Changing a nanobody against a DUF2853 family protein

The target is a DUF2853 family protein from Phyllobacteriaceae.

Target sequence: MDDHLADIRRYDPTADAEAVERIVKYLGVALRNPRSVHIDPQESRQIARVRDKWCSGRLGCSDGEKCHLATEMAALAMDGDGEKRRVTFYYLVAKQLGRLEAL

Starting nanobody, numbered sequentially along the chain: QVQLQESGGGLVQAGGSLRLSCAASGSTSNILFMGWYRQAPGKEREFVATIGSRGGTIYADSVKGRFTISRDNAKNTVYLQMNSLKPEDTAVYYCAVREWASANLLEGYDYWGQGTQVTVSS

The two are predicted to dock like this:
């Protein structure tokens, strides 16, 4: 129950708690593991999993170019931060795709 | 509010180069991305390139290796260096600014310029 919403609002002040909570539920136990609570957007395997499981899978985006651009734009928005929270990255990807309401 | 002014368009022969500029003015402290889109006659607007406040860049596949985006944060100005131009690059080029990660990629820029025409003759 960390400050996920507060962290997301550094990038999107309009973020609402329900959307964030749905992402937290989706990620589940991964958020309790120190190795997976953060994400390295420069690590290609991690980003490929986001494209395949989050973008294409849960969010239903069938356009691979859009999925690719959405993950790249989310990474660019977080560039220069220290630790990057997985919930925040997933949120920004969904926002870039216009799929927050699908959560 | 942000106002955007493009310059640098024109007519050029295939293989040539142009450099577009776009200056942002007004309330510029929250600009996250500056970028370029283009629209050819009868086609939908398409993404060309974007640059973040810390210099990271993203390019459309069709322009990689030929176009370079750069940014002068002190001047709130973004540039697009277009080399090895082809007739299919002919379009109106729009500068765009995005303050937050608040909208999707295809619709998602908060402010747009009026466009500058680039015409590449064979």
């Amino acid at each position: 129950m960390d400050d996920h919403l507060a962290d997301i609002r550094r990038y999107d002040p309009t973020a609402d708690a329900e959307a964030v909570e749905r992402i937290v539920k989706y990620l589940g136990v991964a958020l309790r593991n120190p190795r997976s609570v953060h994400i390295d957007p420069q690590e290609s395997r991690q980003i490929a999993r986001v494209r395949d499981k989050w973008c294409s899978g849960r969010l239903g985006c069938s356009d691979g170019e859009k999925c690719h651009l959405a993950t790249e734009m989310a990474a660019l928005a977080m560039d220069g931060d220290g630790e990057k929270r997985r919930v925040t990255f997933y949120y920004l990807v969904a926002k870039q795709l216009g799929r927050l309401e699908a959560l | 509010q942000v106002q955007l002014q493009e310059s640098g368009g024109g007519l050029v022969q295939a293989g040539g180069s142009l450099r577009l500029s776009c200056a942002a003015s007004g309330s510029t402290s929250n600009i996250l991305f500056m970028g370029w889109y283009r629209q050819a006659p009868g086609k939908e607007r398409e993404f060309v390139a974007t640059i973040g406040s810390r210099g990271g860049t993203i390019y459309a596949d069709s322009v990689k290796g030929r176009f370079t985006i750069s940014r002068d944060n002190a001047k709130n100005t973004v540039y697009l260096q277009m080399n090895s131009l082809k007739p299919e690059d002919t379009a109106v080029y729009y500068c765009a600014v995005r303050e937050w990660a608040s909208a999707n990629l295809l619709e998602g820029y908060d402010y747009w310029g009026q466009g500058t025409q680039v015409t590449v003759s064979s």

All structures and outcomes here are a model's predictions, unverified by measurement.

1. Q: True or false: the nanobody mutant Thr50Asp + Arg98Ser is predicted to outperform the starting design. A: False, it underperforms. The changes add an acid to CDR2 and remove a positive charge from CDR3. Neither design is placed reliably on the target, so contacts cannot explain the loss. The start remains the incumbent.

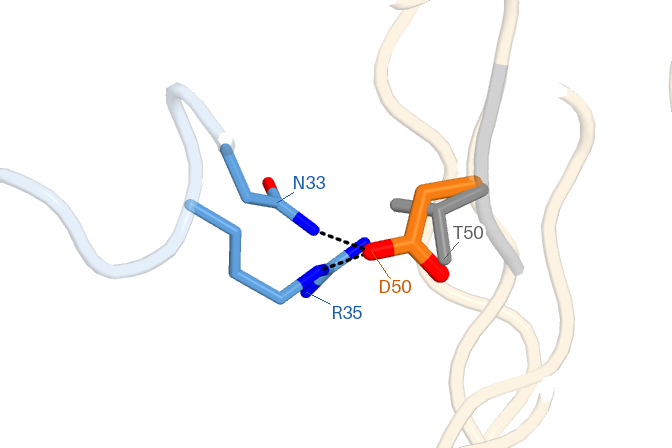
Thr50Asp near target Asn33 and Arg35, with the old binder overlaid on the new pose; old side chains are gray, new ones orange and target residues blue. In every panel, a dashed line is a polar contact in that particular model; the text counts only contacts that most of the models share.

2. Q: Is the predicted effect of Ala101Asp + Ser102Asp + Leu105Ile on affinity positive, negative or null? A: Negative. CDR3 gains adjacent acids, which are costly to bury, but the binding geometry is too uncertain to blame them.

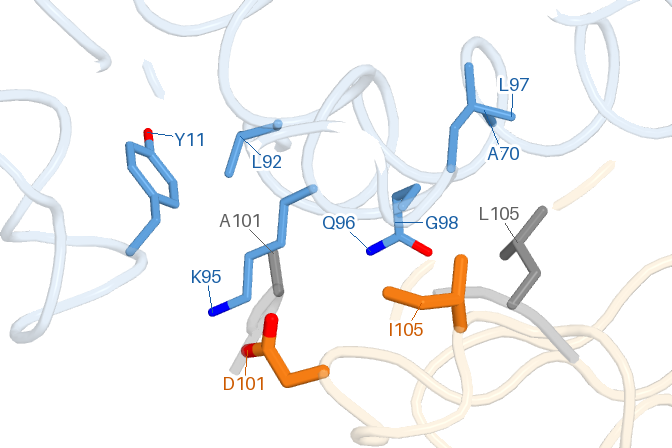
Leu105Ile and Ala101Asp with target Tyr11, Ala70, Lys95 and Gln96.

3. Q: Does Phe33Tyr + Arg54Lys + Gly56Pro reduce predicted affinity? A: Yes, it does. CDR1 gains a hydroxyl, while CDR2 swaps one base for another and trades flexible glycine for rigid proline. No dependable interface emerges to say which matters.

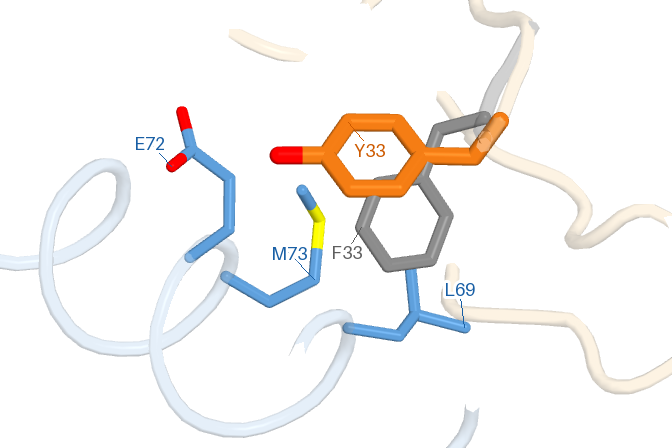
Phe33Tyr, overlaid on the new pose, with target Leu69, Glu72 and Met73.

4. Q: Would ordering Gly56Arg + Ile58Lys + Trp100Phe give us a better binder? A: No, a worse one is expected. CDR2 gains positive charges and a CDR3 ring shrinks, but the placement stays unresolved, and so does the cause.

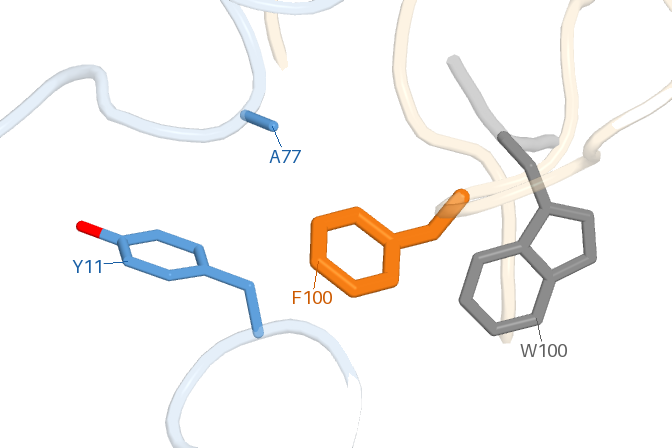
Trp100Phe, overlaid on the new pose, with target Tyr11 and Ala77.

5. Q: Should Arg54Tyr + Gly56Glu + Leu106Tyr go into affinity maturation? A: No, it is predicted to undermine binding. Aromatic rings in CDR2 and CDR3, with an acid in place of glycine, yield no trustworthy contacts to interpret.

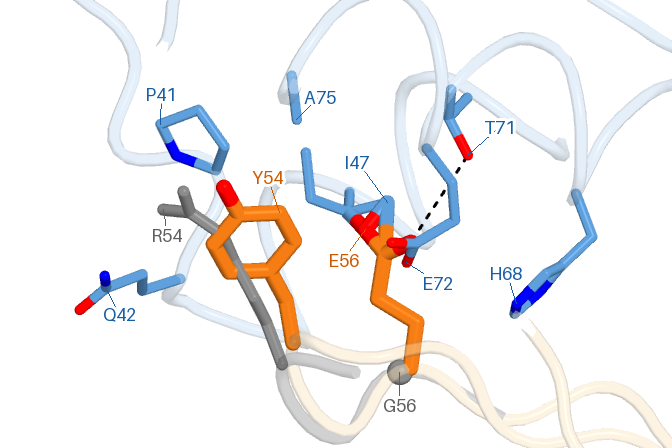
Arg54Tyr and Gly56Glu, overlaid on the new pose, with target residues including Gln42, His68 and Glu72.

6. Q: True or false: Gly56Asp + Ser102Val would beat the incumbent in modelled binding. A: False, it falls behind. CDR2 takes an acid and CDR3 a greasy branch, and the model still cannot settle where the nanobody sits.

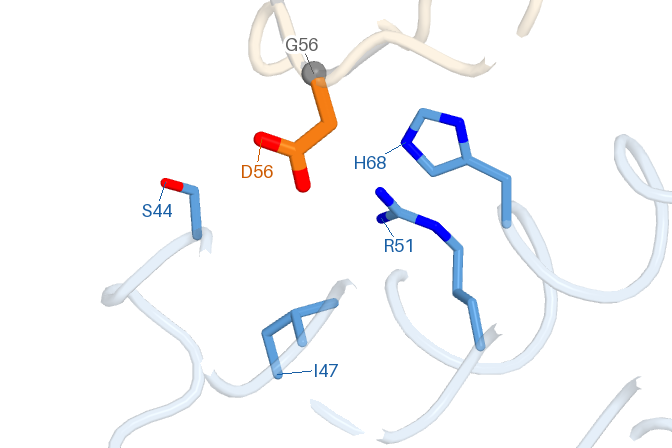
Gly56Asp, overlaid on the new pose, with target Ser44, Ile47, Arg51 and His68.

7. Q: Is the computed effect of Asn104Gln on affinity positive, negative or null? A: Positive. A credible interface appears, with CDR3's Gln104 resting against the target's Gly98. The extra methylene may help the amide reach, although there is no reliable earlier pose for comparison. This mutant becomes the incumbent.

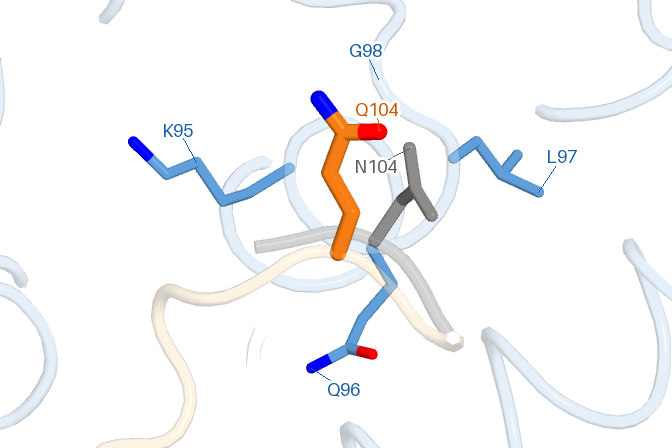
Asn104Gln with target Lys95, Gln96, Leu97 and Gly98.

8. Q: Does Ser102Tyr + Leu106Phe reduce predicted affinity? A: No, it leaves it about as is. In CDR3, Ser102 touches the target's Asp12, whereas tyrosine also reaches Tyr11, Pro13 and Lys95. Phe106 meets the target's Lys66 where leucine had no lasting partner, and the binder's Arg98 picks up target Met73. More contact brings no evident gain, so the incumbent stays.

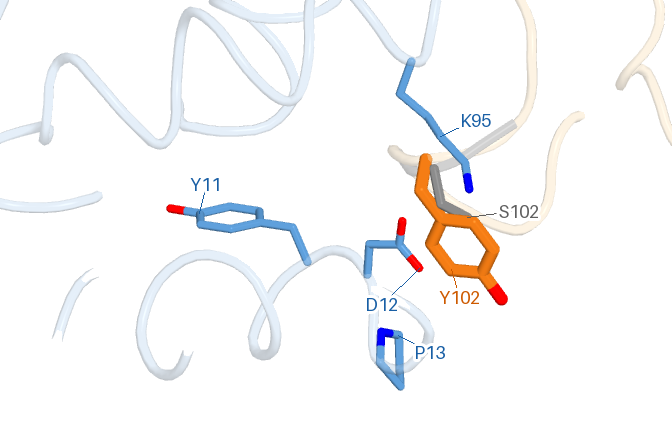
Ser102Tyr with target Tyr11, Asp12, Pro13 and Lys95.

9. Q: Would ordering Ser102Tyr + Asp110Ser give us a better binder? A: No, an equivalent one is expected. This time Tyr102 loses serine's contact with the target's Asp12 and finds no steady replacement, suggesting that its placement depends on the rest of CDR3. Position 110 stays off the target with either side chain. Neither change is kept.

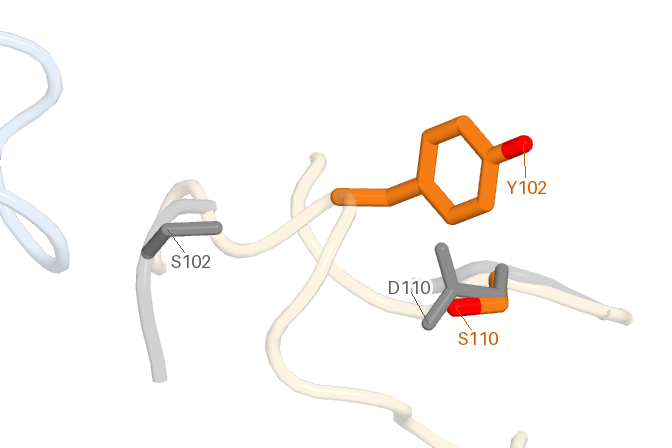
Ser102Tyr and Asp110Ser, overlaid on the new pose, with no target residue close enough to draw.

10. Q: Should Trp100Phe + Ser102Tyr + Leu106Phe go into affinity maturation? A: Yes, it is predicted to boost binding. Phe100 gives up tryptophan's contacts with the target's Tyr11 and Pro13. Tyr102 extends beyond Asp12 to target Tyr11 and Lys95, and Phe106 just grazes Lys66. Only Trp100Phe separates this from mutant 8, so it tips the balance in this setting, perhaps because a smaller ring lets CDR3 settle more comfortably. All three changes enter the incumbent.

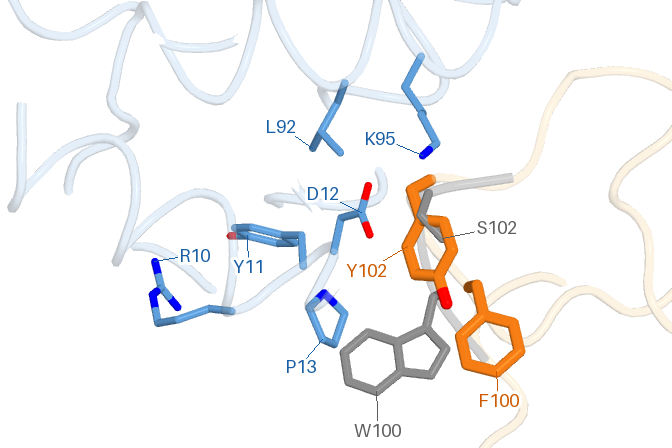
Ser102Tyr and Trp100Phe with target residues including Tyr11, Asp12, Pro13 and Lys95.

11. Q: True or false: Arg98Gly + Gln104Asn is predicted to outperform the incumbent. A: True, by a wide margin. The binder's position 98 drops its contact with target Met73. Where Gln104 leaned on the target's Gln96 and Gly98, the restored asparagine hydrogen-bonds to the backbone of Lys95 and Gln96. The framework's Asp61 gains packing and a backbone hydrogen bond with target Glu65, despite their like charges. Meanwhile, binder Tyr102 leaves target Tyr11, and binder Leu105 leaves Leu69 and Ala70. Since glutamine was favored in mutant 7, the shorter amide may suit only the altered CDR3. Neither change can claim the gain alone, and both are carried forward.

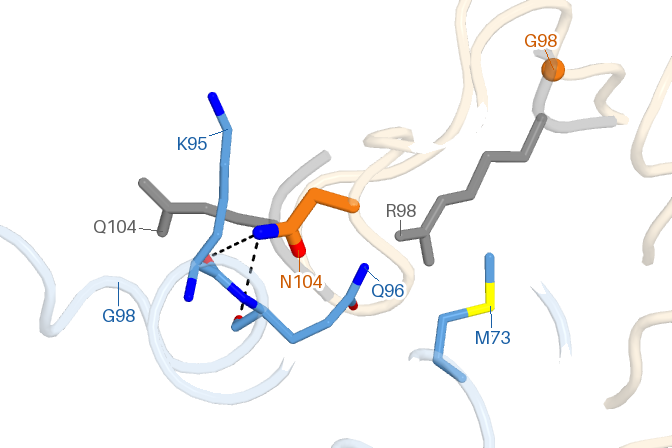
Gln104Asn and Arg98Gly with target Met73, Lys95, Gln96 and Gly98.

12. Q: Is the predicted effect of Ala103Asn on affinity positive, negative or null? A: Essentially null. This CDR3 position hydrogen-bonds to the target's Gln96 through its own backbone, which asparagine does as readily as alanine. The incumbent keeps Ala103.

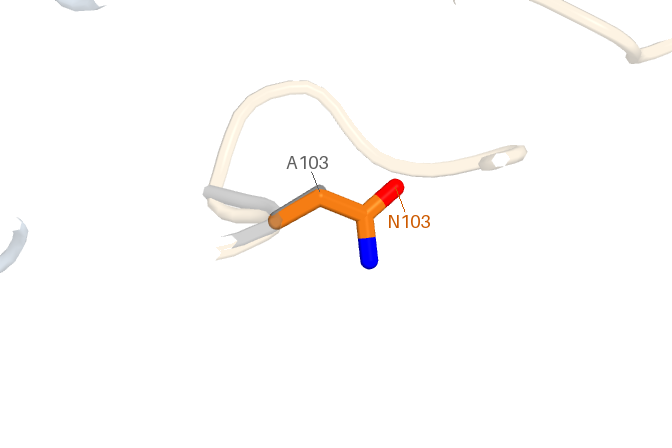
Ala103Asn, with no target residue close enough to draw.

13. Q: Does Phe33Val + Gly52His reduce predicted affinity? A: Yes, sharply. CDR1's Phe33 covers Met73, Leu76 and Ala77 on a target helix, while valine only brushes Met73. CDR2's His52 presses on Leu76, which glycine hardly reached. Binder Arg54 trades packing on target Asp79 and Gly80 for a hydrogen bond to Asp79's backbone. Binder Leu105 regains target Leu69, but Tyr102 loses Asp12. Uncovering the hydrophobic patch is a plausible cost, though histidine's bulk could also contribute.

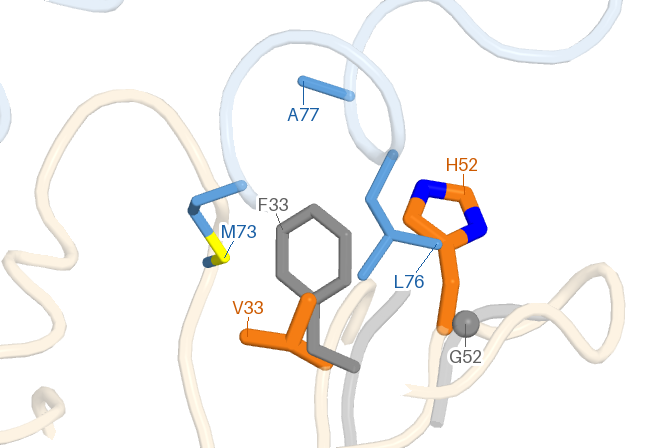
Phe33Val and Gly52His with target Met73, Leu76 and Ala77.

14. Q: Would ordering Gly56Asp give us a better binder? A: No, a much worse one is expected. Gly56 in CDR2 skims the target's Leu76. Aspartate instead brings negative charge close to the target's Asp79, and binder Arg54 loses target Gly80. Repulsion probably compounds a more general cost of replacing glycine, since proline, arginine and glutamate here also appeared in weaker mutants.

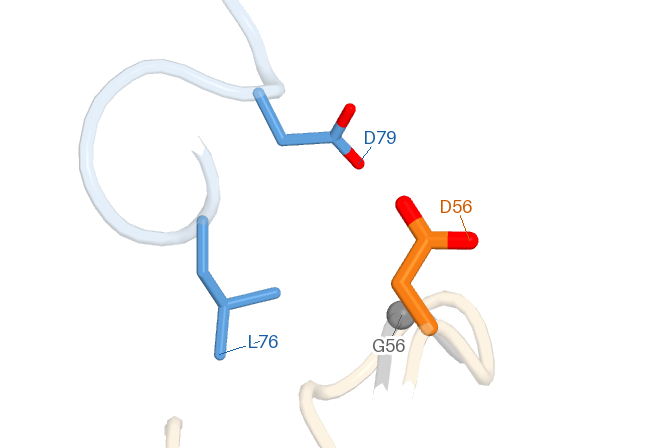
Gly56Asp with target Leu76 and Asp79.

15. Q: Should Gly56Tyr + Ala103Thr go into affinity maturation? A: No, it is predicted to weaken binding. Tyr56 goes well beyond glycine's light touch, hydrogen-bonding to the target's Glu72 and lying against Glu72, Ala75, Leu76 and Asp79. Thr103 preserves the backbone bond to target Gln96. Binder Leu105 gains target Leu69, while Tyr109 loses Met73. The contacts do not readily explain the decline. CDR2 may need glycine's flexibility, but threonine's share is unknown.

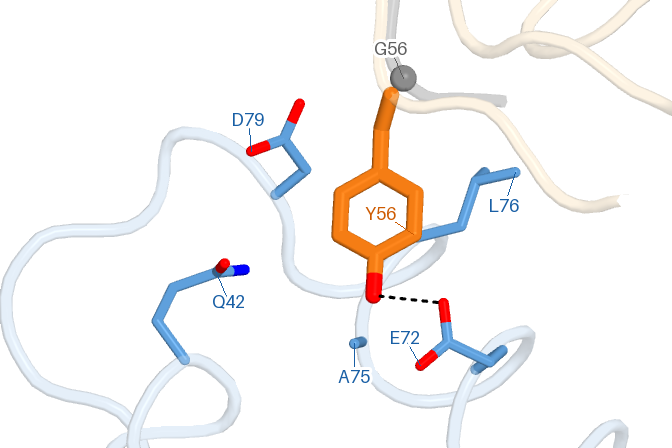
Gly56Tyr with target Gln42, Glu72, Ala75, Leu76 and Asp79.

16. Q: True or false: Phe33Tyr + Arg54Gly + Tyr59Leu would beat the incumbent in modelled binding. A: False, it falls far behind. Tyr33 retains the target's hydrophobic patch and adds a hydrogen bond to Met73's backbone. In CDR2, Gly54 keeps only a trace of arginine's contact with target Asp79 and none with Gly80, and Leu59 loses tyrosine's faint touch on Leu69. Binder Asp61 and Tyr102 let go of target Glu65 and Asp12 respectively, although Leu105 gains Leu69. Removing arginine beside an acidic loop may hurt, but no change is isolated.

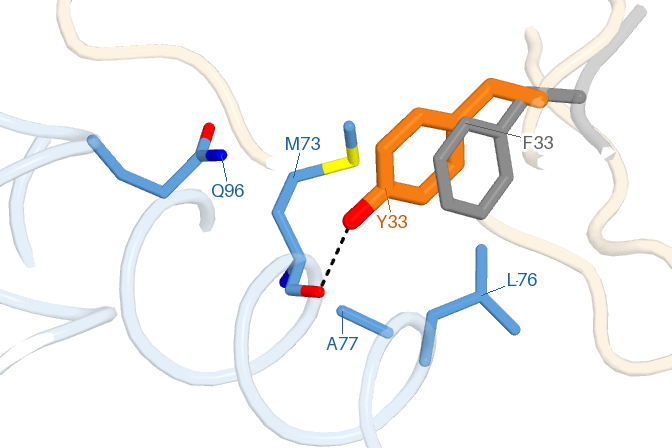
Phe33Tyr with target Met73, Leu76, Ala77 and Gln96.

The best design is mutant 11, predicted to bind far better than the start and with a confidently modelled interface. It carries Arg98Gly + Trp100Phe + Ser102Tyr + Leu106Phe, with position 104 back at asparagine.

Final sequence: QVQLQESGGGLVQAGGSLRLSCAASGSTSNILFMGWYRQAPGKEREFVATIGSRGGTIYADSVKGRFTISRDNAKNTVYLQMNSLKPEDTAVYYCAVGEFAYANLFEGYDYWGQGTQVTVSS

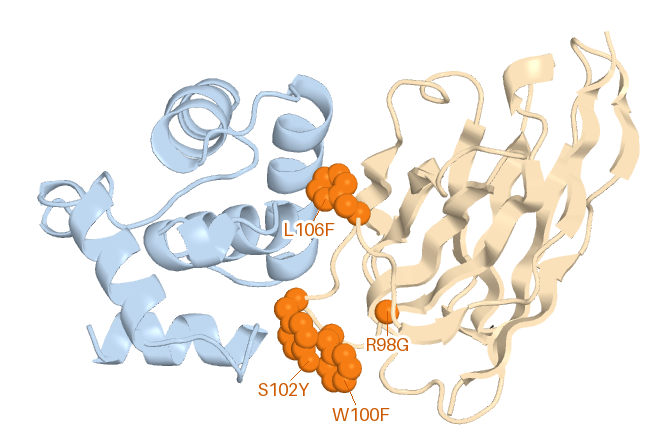
The final complex, target pale blue and binder pale orange, with side chains that differ from the start as orange spheres.

What does this target want? The predictions favor hydrophobic cover for its helical face from Lys66 to Ala77. The binder's Phe33 lies over Met73, Leu76 and Ala77, with Ile58, Leu105 and Tyr109 also meeting Met73, while Phe47 and Phe106 converge on Leu69.

Around the target's Lys95 and Gln96, they favor hydrogen bonds from a short amide at binder position 104 and from the backbone at 103 and 105. At the edges, binder Ala101 meets target Tyr11, aromatic Tyr102 rests on Asp12, Pro13 and Lys95, long, basic Arg54 lies along Asp79 and Gly80, and Asp61 bonds through backbone to Glu65. In this CDR3, the favored combination also has glycine at 98 and phenylalanine at 100, though neither holds the target directly.

The predictions argue most clearly against an acid at binder position 56, where no mutant lacking glycine fared well. With less certainty, since other changes came along, they discourage shrinking Phe33, enlarging Gly52 or removing Arg54.